Engineer: One arginine on this target, a STAS-like domain-containing protein from Aliarcobacter skirrowii, meets side chains from two helices of our starting minibinder.

The target is: MKIDIKEVIQRPQATVRTDGVKVYEAIEKLLDNKEKVEVDFSKITMVVSSFLNAAIGKLYGKYDEQFINENVKMIGLCEDDMELLNDIVIPNAKSFFENQNRIEKIEKNILGE

The starting binder is: SNYKLGELSEVQIVLIRIALKKALKEKNEEVVRFLVENFGDVIEYLSFSPSFSKEDLELFNKIFDKVKAEQ

Backbone model:
Amino acid sequence: MKIDIKEVIQRPQATVRTDGVKVYEAIEKLLDNKEKVEVDFSKITMVVSSFLNAAIGKLYGKYDEQFINENVKMIGLCEDDMELLNDIVIPNAKSFFENQNRIEKIEKNILGE
Amino acid sequence: SNYKLGELSEVQIVLIRIALKKALKEKNEEVVRFLVENFGDVIEYLSFSPSFSKEDLELFNKIFDKVKAEQ
């Protein structure tokens, strides 16, 4: 199933976090319905990290990397934006979410829960 | 200044998370704005926690987008 990002966010600039959340929700819905997803950036003229963090990085908090690699494909990104995604956004998301259980445990200890 | 994910200890991240949860619950927009301005990268990922209510996330998103538009 193909997600046309411009259709989802209704503008050619992928530059705000809340638009990224809309894309995440569209991907999540398809993945939860057992569908493979192509995320199409071909009509997008500008991409920033806060959008990609919300749209793609957030997936690493719900799905493991192997599942994402097998079921989600990015198309239409230029080389610079693909590098932003692969070298910054995804590694940062993986690092953050790998520690979430430990973060929650520390929080409960501080709060006395 | 804005802290990156690797620059903070786990305890510092937890304290920021606690401060964000409290500020959103109290609708303290000044504190939420301060956290976004100074810890934006960390705070961005913290906001994805399922423990935030829909109302809290709407307030956070409004302030986050406003701060980023000013930068």
């Amino acid at each position: 199933m193909k997600i046309d990002i411009k259709e989802v966010i209704q503008r050619p600039q992928a530059t705000v976090r809340t638009d990224g959340v809309k894309v995440y929700e569209a991907i999540e819905k398809l993945l939860d319905n057992k569908e493979k997803v192509e995320v199409d950036f071909s009509k997008i003229t500008m991409v920033v990290s806060s959008f990609l963090n919300a749209a793609i990085g957030k997936l690493y908090g719900k799905y493991d990397e192997q599942f994402i690699n097998e079921n989600v494909k990015m198309i239409g990104l230029c080389e610079d934006d693909m590098e932003l995604l692969n070298d910054i956004v995804i590694p940062n998301a993986k690092s953050f979410f790998e520690n979430q259980n430990r973060i929650e445990k520390i929080e409960k200890n501080i709060l006395g829960e | 200044s804005n802290y990156k994910l690797g620059e903070l200890s786990e305890v510092q991240i937890v304290l920021i998370r606690i401060a964000l949860k409290k500020a959103l619950k109290e609708k303290n927009e000044e504190v939420v704005r301060f956290l976004v301005e100074n810890f934006g990268d960390v705070i961005e990922y913290l906001s994805f926690s399922p423990s935030f209510s829909k109302e809290d996330l709407e307030l956070f998103n409004k302030i986050f987008d406003k701060v980023k538009a000013e930068q």

How does it sit?

Analyst: Every structure here, and every gain, loss or tie, is a computational estimate rather than a measurement. That arginine, target Arg17, touches binder helices 3 and 4. Helix 3 also covers target Asn53 and Phe96, while helix 1 lies along target Ile103, Ile106, Glu107 and Ile110. The binder has its own Arg17, in helix 1.

Engineer: How does the binder fare with Leu15Phe/Lys21Met/Glu44Asp?

Analyst: It ranks about level with the start, which stays the running best. Phe15 touches target Ile110 as leucine did. Uncharged Met21 gives up a salt bridge to target Glu107, while Asp44 gains one to target Arg17, so the changes may cancel.

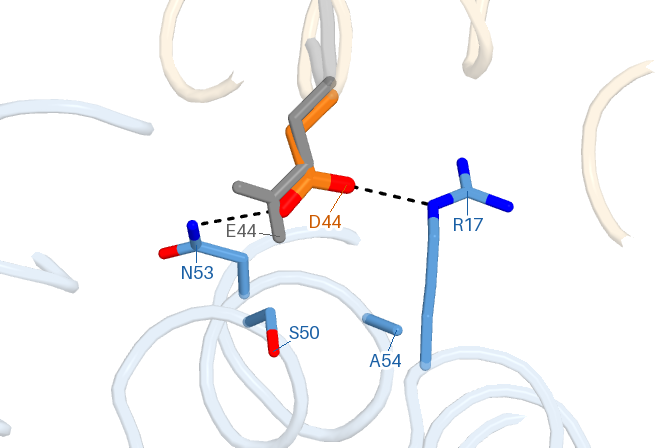
Glu44Asp beside target Arg17 and Asn53, with the old side chain gray, the new one orange and target residues blue. Dashes in these pictures mark polar contacts in a single prediction; the text follows the consensus of the predictions, so the two can differ.

Engineer: And Glu44Asp/Asn61Asp?

Analyst: Predicted binding is essentially unchanged, so neither swap is kept. Asp44 retains the hydrogen bond to target Asn53 but leaves Ser50. Both aspartates form salt bridges with target Arg17, perhaps merely compensating for lost contacts, including Asn61's hydrogen bond to it.

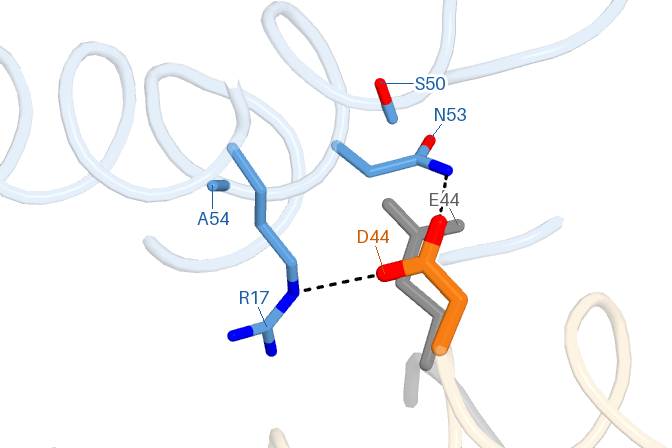
Glu44Asp near target Arg17, Ser50 and Asn53.

Engineer: What about Leu5Ser/Glu44Gln/Tyr45Asp?

Analyst: This trial ranks lower, with no reliable placement on the target. Tyr45, in helix 3, had hydrogen-bonded to target Asn53 and rested against Ala93 and Phe96. A small, charged aspartate plausibly suits that surface poorly, though the other swaps may contribute.

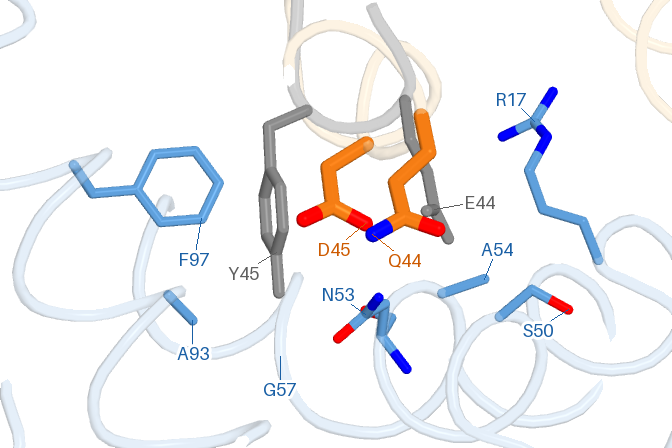
Tyr45Asp/Glu44Gln laid onto the earlier design's pose, near target Arg17, Asn53 and Ala93.

Engineer: What does Glu10Ile/Glu44Gln do?

Analyst: It is predicted to boost binding and becomes the running best. Ile10, in helix 1, forfeits a salt bridge with target Arg102 but offers Ile103 and Ile106 a fully nonpolar neighbor, probably a closer chemical match. Gln44 keeps the bond to target Asn53 and adds a backbone hydrogen bond with target Arg17. Either swap could be responsible.

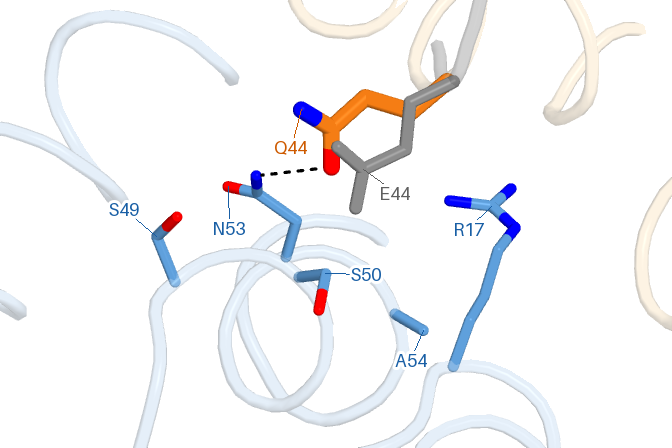
Glu44Gln beside target Arg17, Ser50 and Asn53.

Engineer: From there, Ile10Glu/Tyr45Val?

Analyst: That is predicted to bind worse, and its pose is uncertain. Glutamate restores charge beside the target's isoleucines, while valine has neither tyrosine's reach nor a hydroxyl for target Asn53. The starting design docked with Glu10, which casts suspicion on Val45.

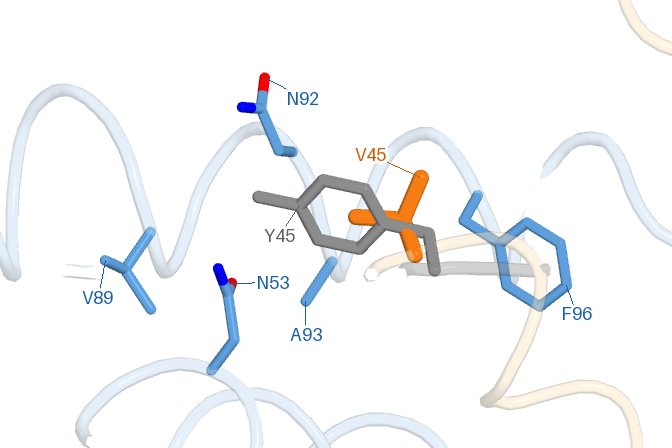
Tyr45Val near target Asn53, Ala93 and Phe96.

Engineer: How about Tyr45Phe/Ser47Arg/Phe60Tyr?

Analyst: It is inferior by the score. Phe45 packs broadly but cannot hydrogen-bond to target Asn53. Arg47 replaces serine's hydrogen bond to target Arg17 with a nearby positive charge, likely repulsive, and Tyr60 loses phenylalanine's contact with that same arginine.

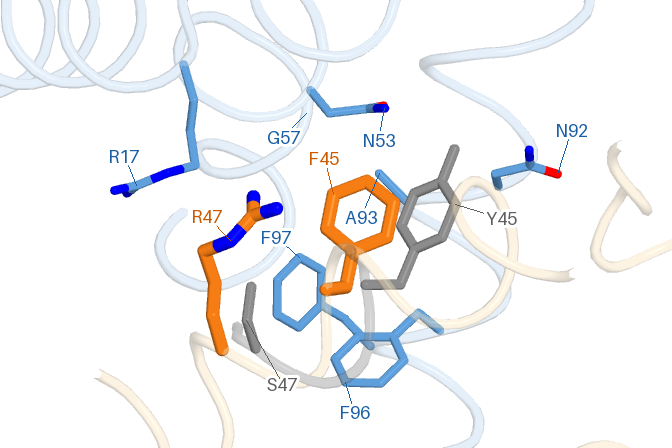
Tyr45Phe/Ser47Arg with target Arg17, Asn53 and Phe96.

Engineer: And Ser47Tyr/Phe48Asn/Phe60Leu?

Analyst: The trial ranks far lower, without a dependable pose. Phe48, in helix 3, had lain against target Asn53, Lys58 and Phe97, a surface that small, polar asparagine probably cannot cover. The other swaps both alter neighbors of target Arg17, so the cause is unresolved.

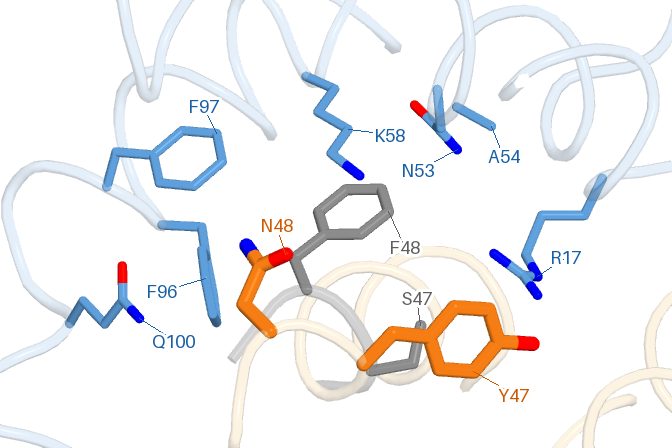
Phe48Asn/Ser47Tyr near target Arg17, Lys58 and Phe97.

Engineer: What comes of Val14Ala/Asp41Glu/Gln44Glu?

Analyst: It is predicted to bind far better and becomes the running best. Ala14 gives up valine's contact with target Ile103, but binder Ile10, Val11 and Ile13 gain contacts with Asn99, Ile106 and Ile103, respectively. A smaller side chain may let helix 1 settle closer. The longer Glu41 hydrogen-bonds to target Asn92, where aspartate made no lasting contact, and Glu44 still bonds to Asn53. The credit cannot be divided.

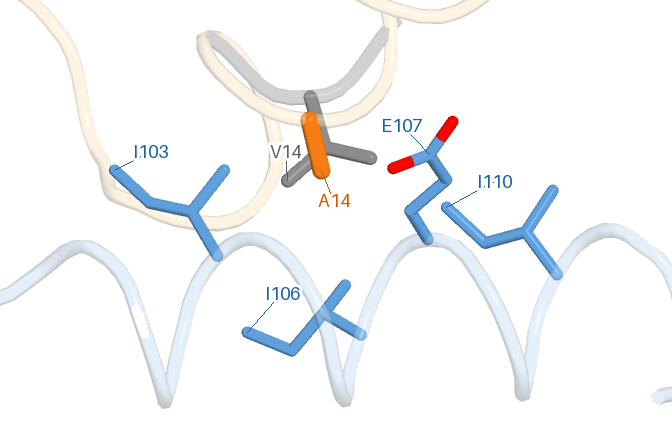
Val14Ala facing target Ile103, Ile106 and Glu107.

Engineer: What follows from Ile10Leu/Asn61Arg?

Analyst: The pair is predicted to diminish binding. Leu10, branched differently, loses target Ile106. In helix 4, Arg61 replaces a hydrogen bond to target Arg17 with a like charge close by, which probably repels it.

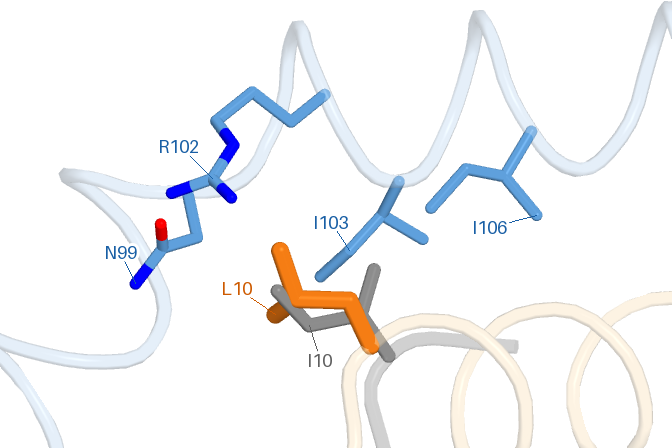
Ile10Leu near target Arg102, Ile103 and Ile106.

Engineer: And Phe48Glu/Phe60Trp/Phe64Gln?

Analyst: It is far inferior by the score, and no trustworthy pose emerges. Phe48 had covered target Ala54 and Lys58, while Phe60 and Phe64 lay against target Arg17. Flat rings can pack well on long basic side chains, so polar replacements at 48 and 64 may sacrifice that fit.

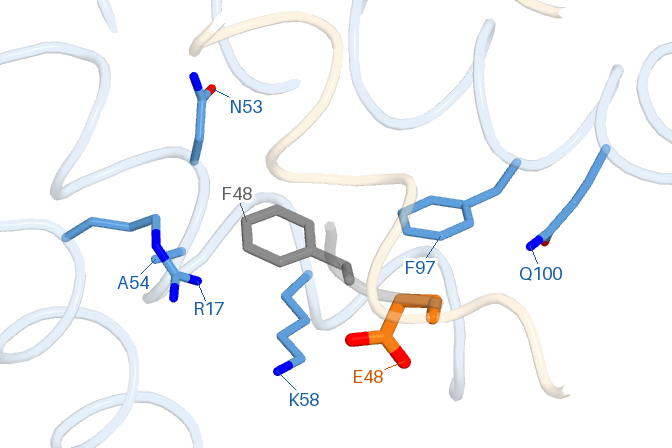
Phe48Glu near target Asn53, Ala54 and Lys58.

Engineer: How does Ala14Trp/Tyr45Met/Asn61Gln compare?

Analyst: It ranks far lower and cannot be placed with confidence. Tryptophan may crowd target Ile106 and Glu107, where alanine fitted. Methionine lacks the ring and hydroxyl that met target Phe96 and Asn53, and the longer Gln61 might disturb the bond to target Arg17.

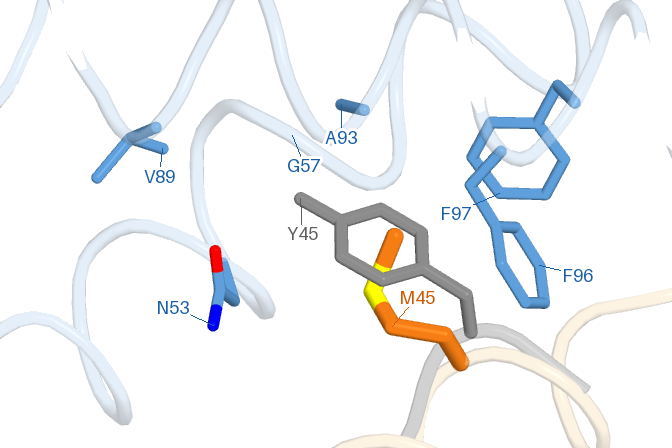
Tyr45Met near target Asn53, Phe96 and Phe97.

Engineer: What about Ala14Val/Tyr45Lys/Ala69Glu?

Analyst: This is predicted to bind far worse. Lys45 touches target Asn92 and Phe96 but loses tyrosine's Asn53 bond and its packing on Gly57, Ala93 and Phe97. Val14 regains target Ile103, yet binder Ile10 and Val11 lose their recently added contacts, consistent with extra bulk displacing helix 1. Position 69 has no persistent contact either way.

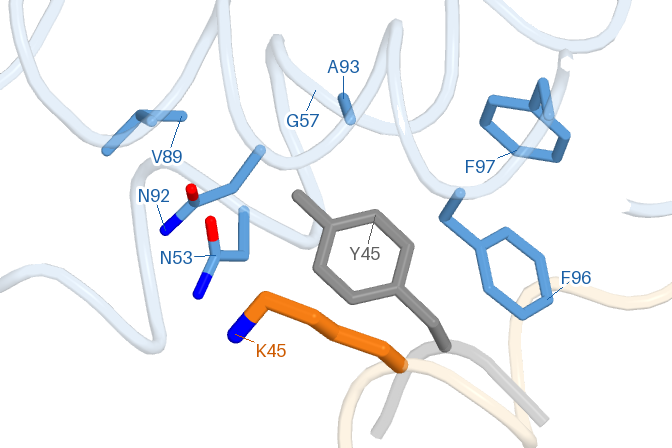
Tyr45Lys near target Asn53, Asn92 and Phe96.

Engineer: And Ile43Val/Glu44Gln?

Analyst: It is superior by the score and becomes the running best. Gln44 hydrogen-bonds to target Asn53 and now to the Ser50 backbone, plausibly because an amide can donate as well as accept. Binder Asp65 gains a salt bridge with target Arg17, while Asn61 loses its hydrogen bond there. Position 43 makes no stable target contact, so any effect is probably indirect.

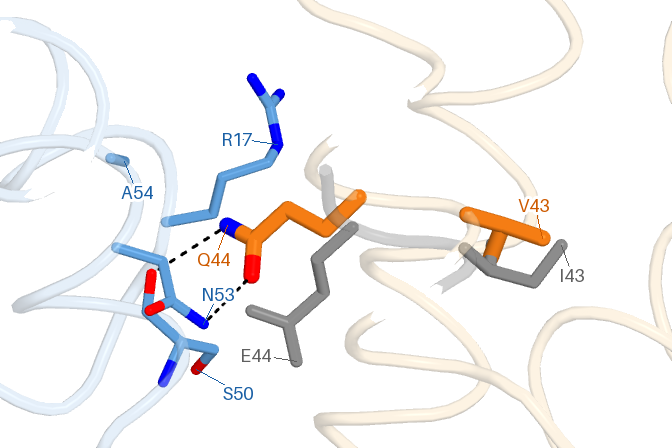
Glu44Gln/Ile43Val near target Arg17, Ser50 and Asn53.

Engineer: What happens with the binder's Arg17Tyr/Asp65Asn?

Analyst: Together they are predicted to diminish binding. Tyr17 still touches target Glu107 but cannot form arginine's salt bridge. Neutral Asn65 only grazes target Arg17, aspartate's former partner. Losing these charge pairs is the likely cost.

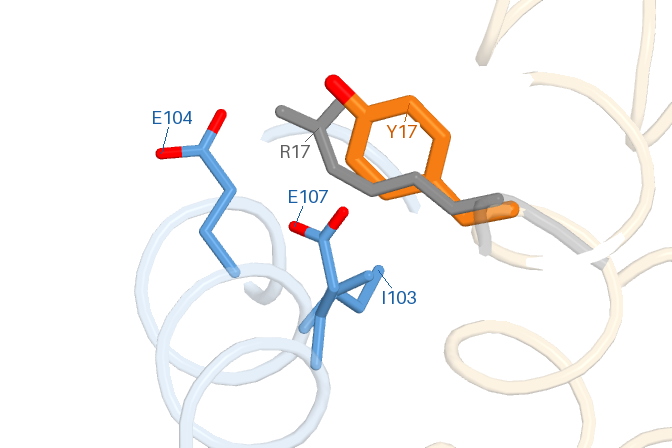
Binder Arg17Tyr beside target Ile103, Glu104 and Glu107.

Engineer: How about Ala14Arg/Ile18His?

Analyst: That trial ranks far lower. Arg14 loses alanine's packing on target Ile106 and only brushes Glu107, despite its opposite charge. His18 abandons isoleucine's contacts with target Glu107, Ile110 and Leu111. This stretch seems to prefer compact, nonpolar partners.

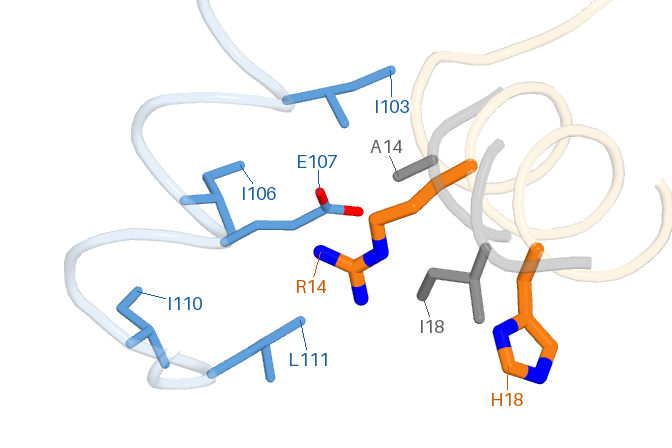
Ala14Arg/Ile18His facing target Ile106, Ile110 and Leu111.

Engineer: And Val11Ile/Leu15Arg/Gln44Asp?

Analyst: It is predicted to bind worse. Ile11 and Arg15 keep their predecessors' contacts with target Ile106 and Ile110, although Arg15 brings charge to a nonpolar spot. Asp44 trades the Ser50 backbone bond for a salt bridge to target Arg17, but binder Asp65 loses its own, so there may be no net gain from charge pairing.

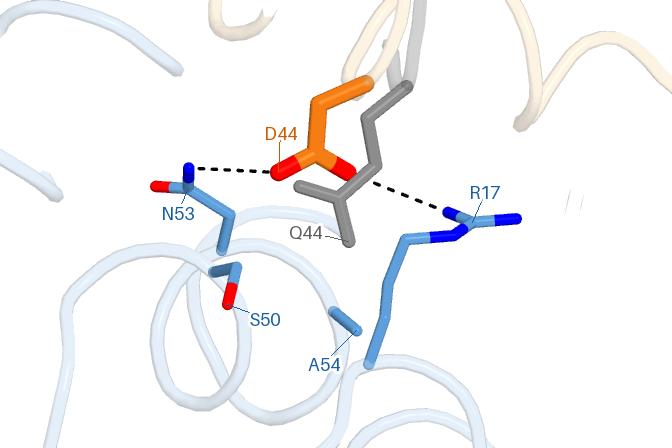
Gln44Asp near target Arg17, Ser50 and Asn53.

Engineer: What does Leu15Val/Tyr45His do?

Analyst: It is inferior by the score. The shorter Val15 scarcely reaches target Ile110. His45 touches target Asn53 and Phe96 but loses the hydrogen bond and the packing on Gly57, Ala93 and Phe97, suggesting that its ring is too small.

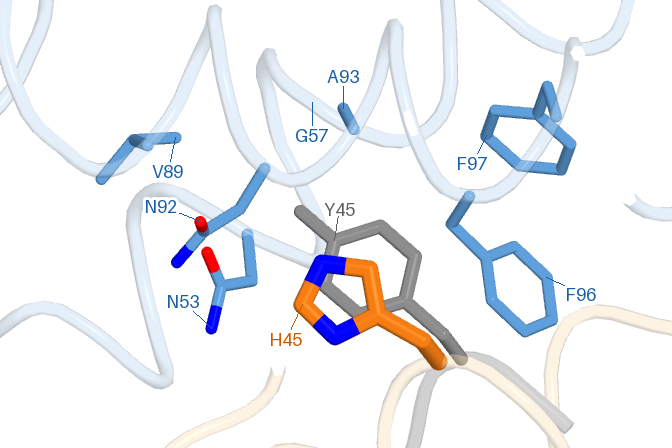
Tyr45His near target Asn53, Ala93 and Phe96.

Engineer: Where does that leave the binder?

Analyst: The overall best carries Glu10Ile/Val14Ala/Asp41Glu/Ile43Val/Glu44Gln. It ranks far higher than the start, with a confidently predicted interface.

Its sequence is: SNYKLGELSIVQIALIRIALKKALKEKNEEVVRFLVENFGEVVQYLSFSPSFSKEDLELFNKIFDKVKAEQ

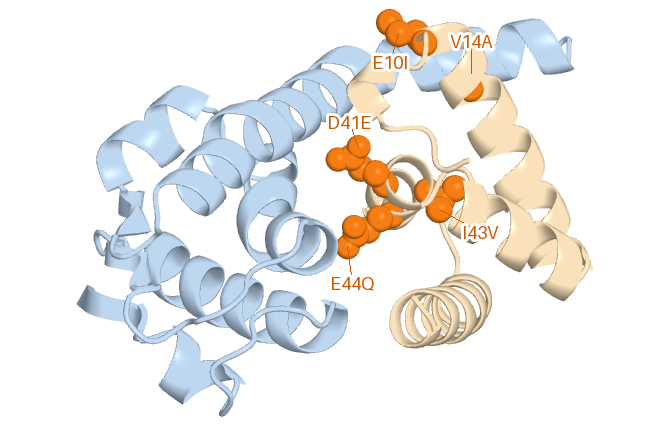
The final complex, with the target pale blue, the binder pale orange and side chains differing from the start as orange spheres.

Engineer: So what does this target want?

Analyst: Along binder helix 1, the predictions favor nonpolar Ile10, Leu15 and Ile18 against the target's isoleucines, a small residue at 14, and a positive charge at 17 for target Glu107.

In helix 3, they favor Glu41 reaching target Asn92, Gln44 bonding to Ser50 and Asn53, and aromatic Tyr45 and Phe48 against Phe97 and its neighbors. Every trial replacing either ring ranks lower, though always alongside other swaps. In helix 4, Phe64 and acidic Asp65 appear to suit target Arg17.

The predictions argue against bulk at 14, removing those rings or Tyr45's hydroxyl, and placing positive charge at 47 or 61, beside the target's arginine.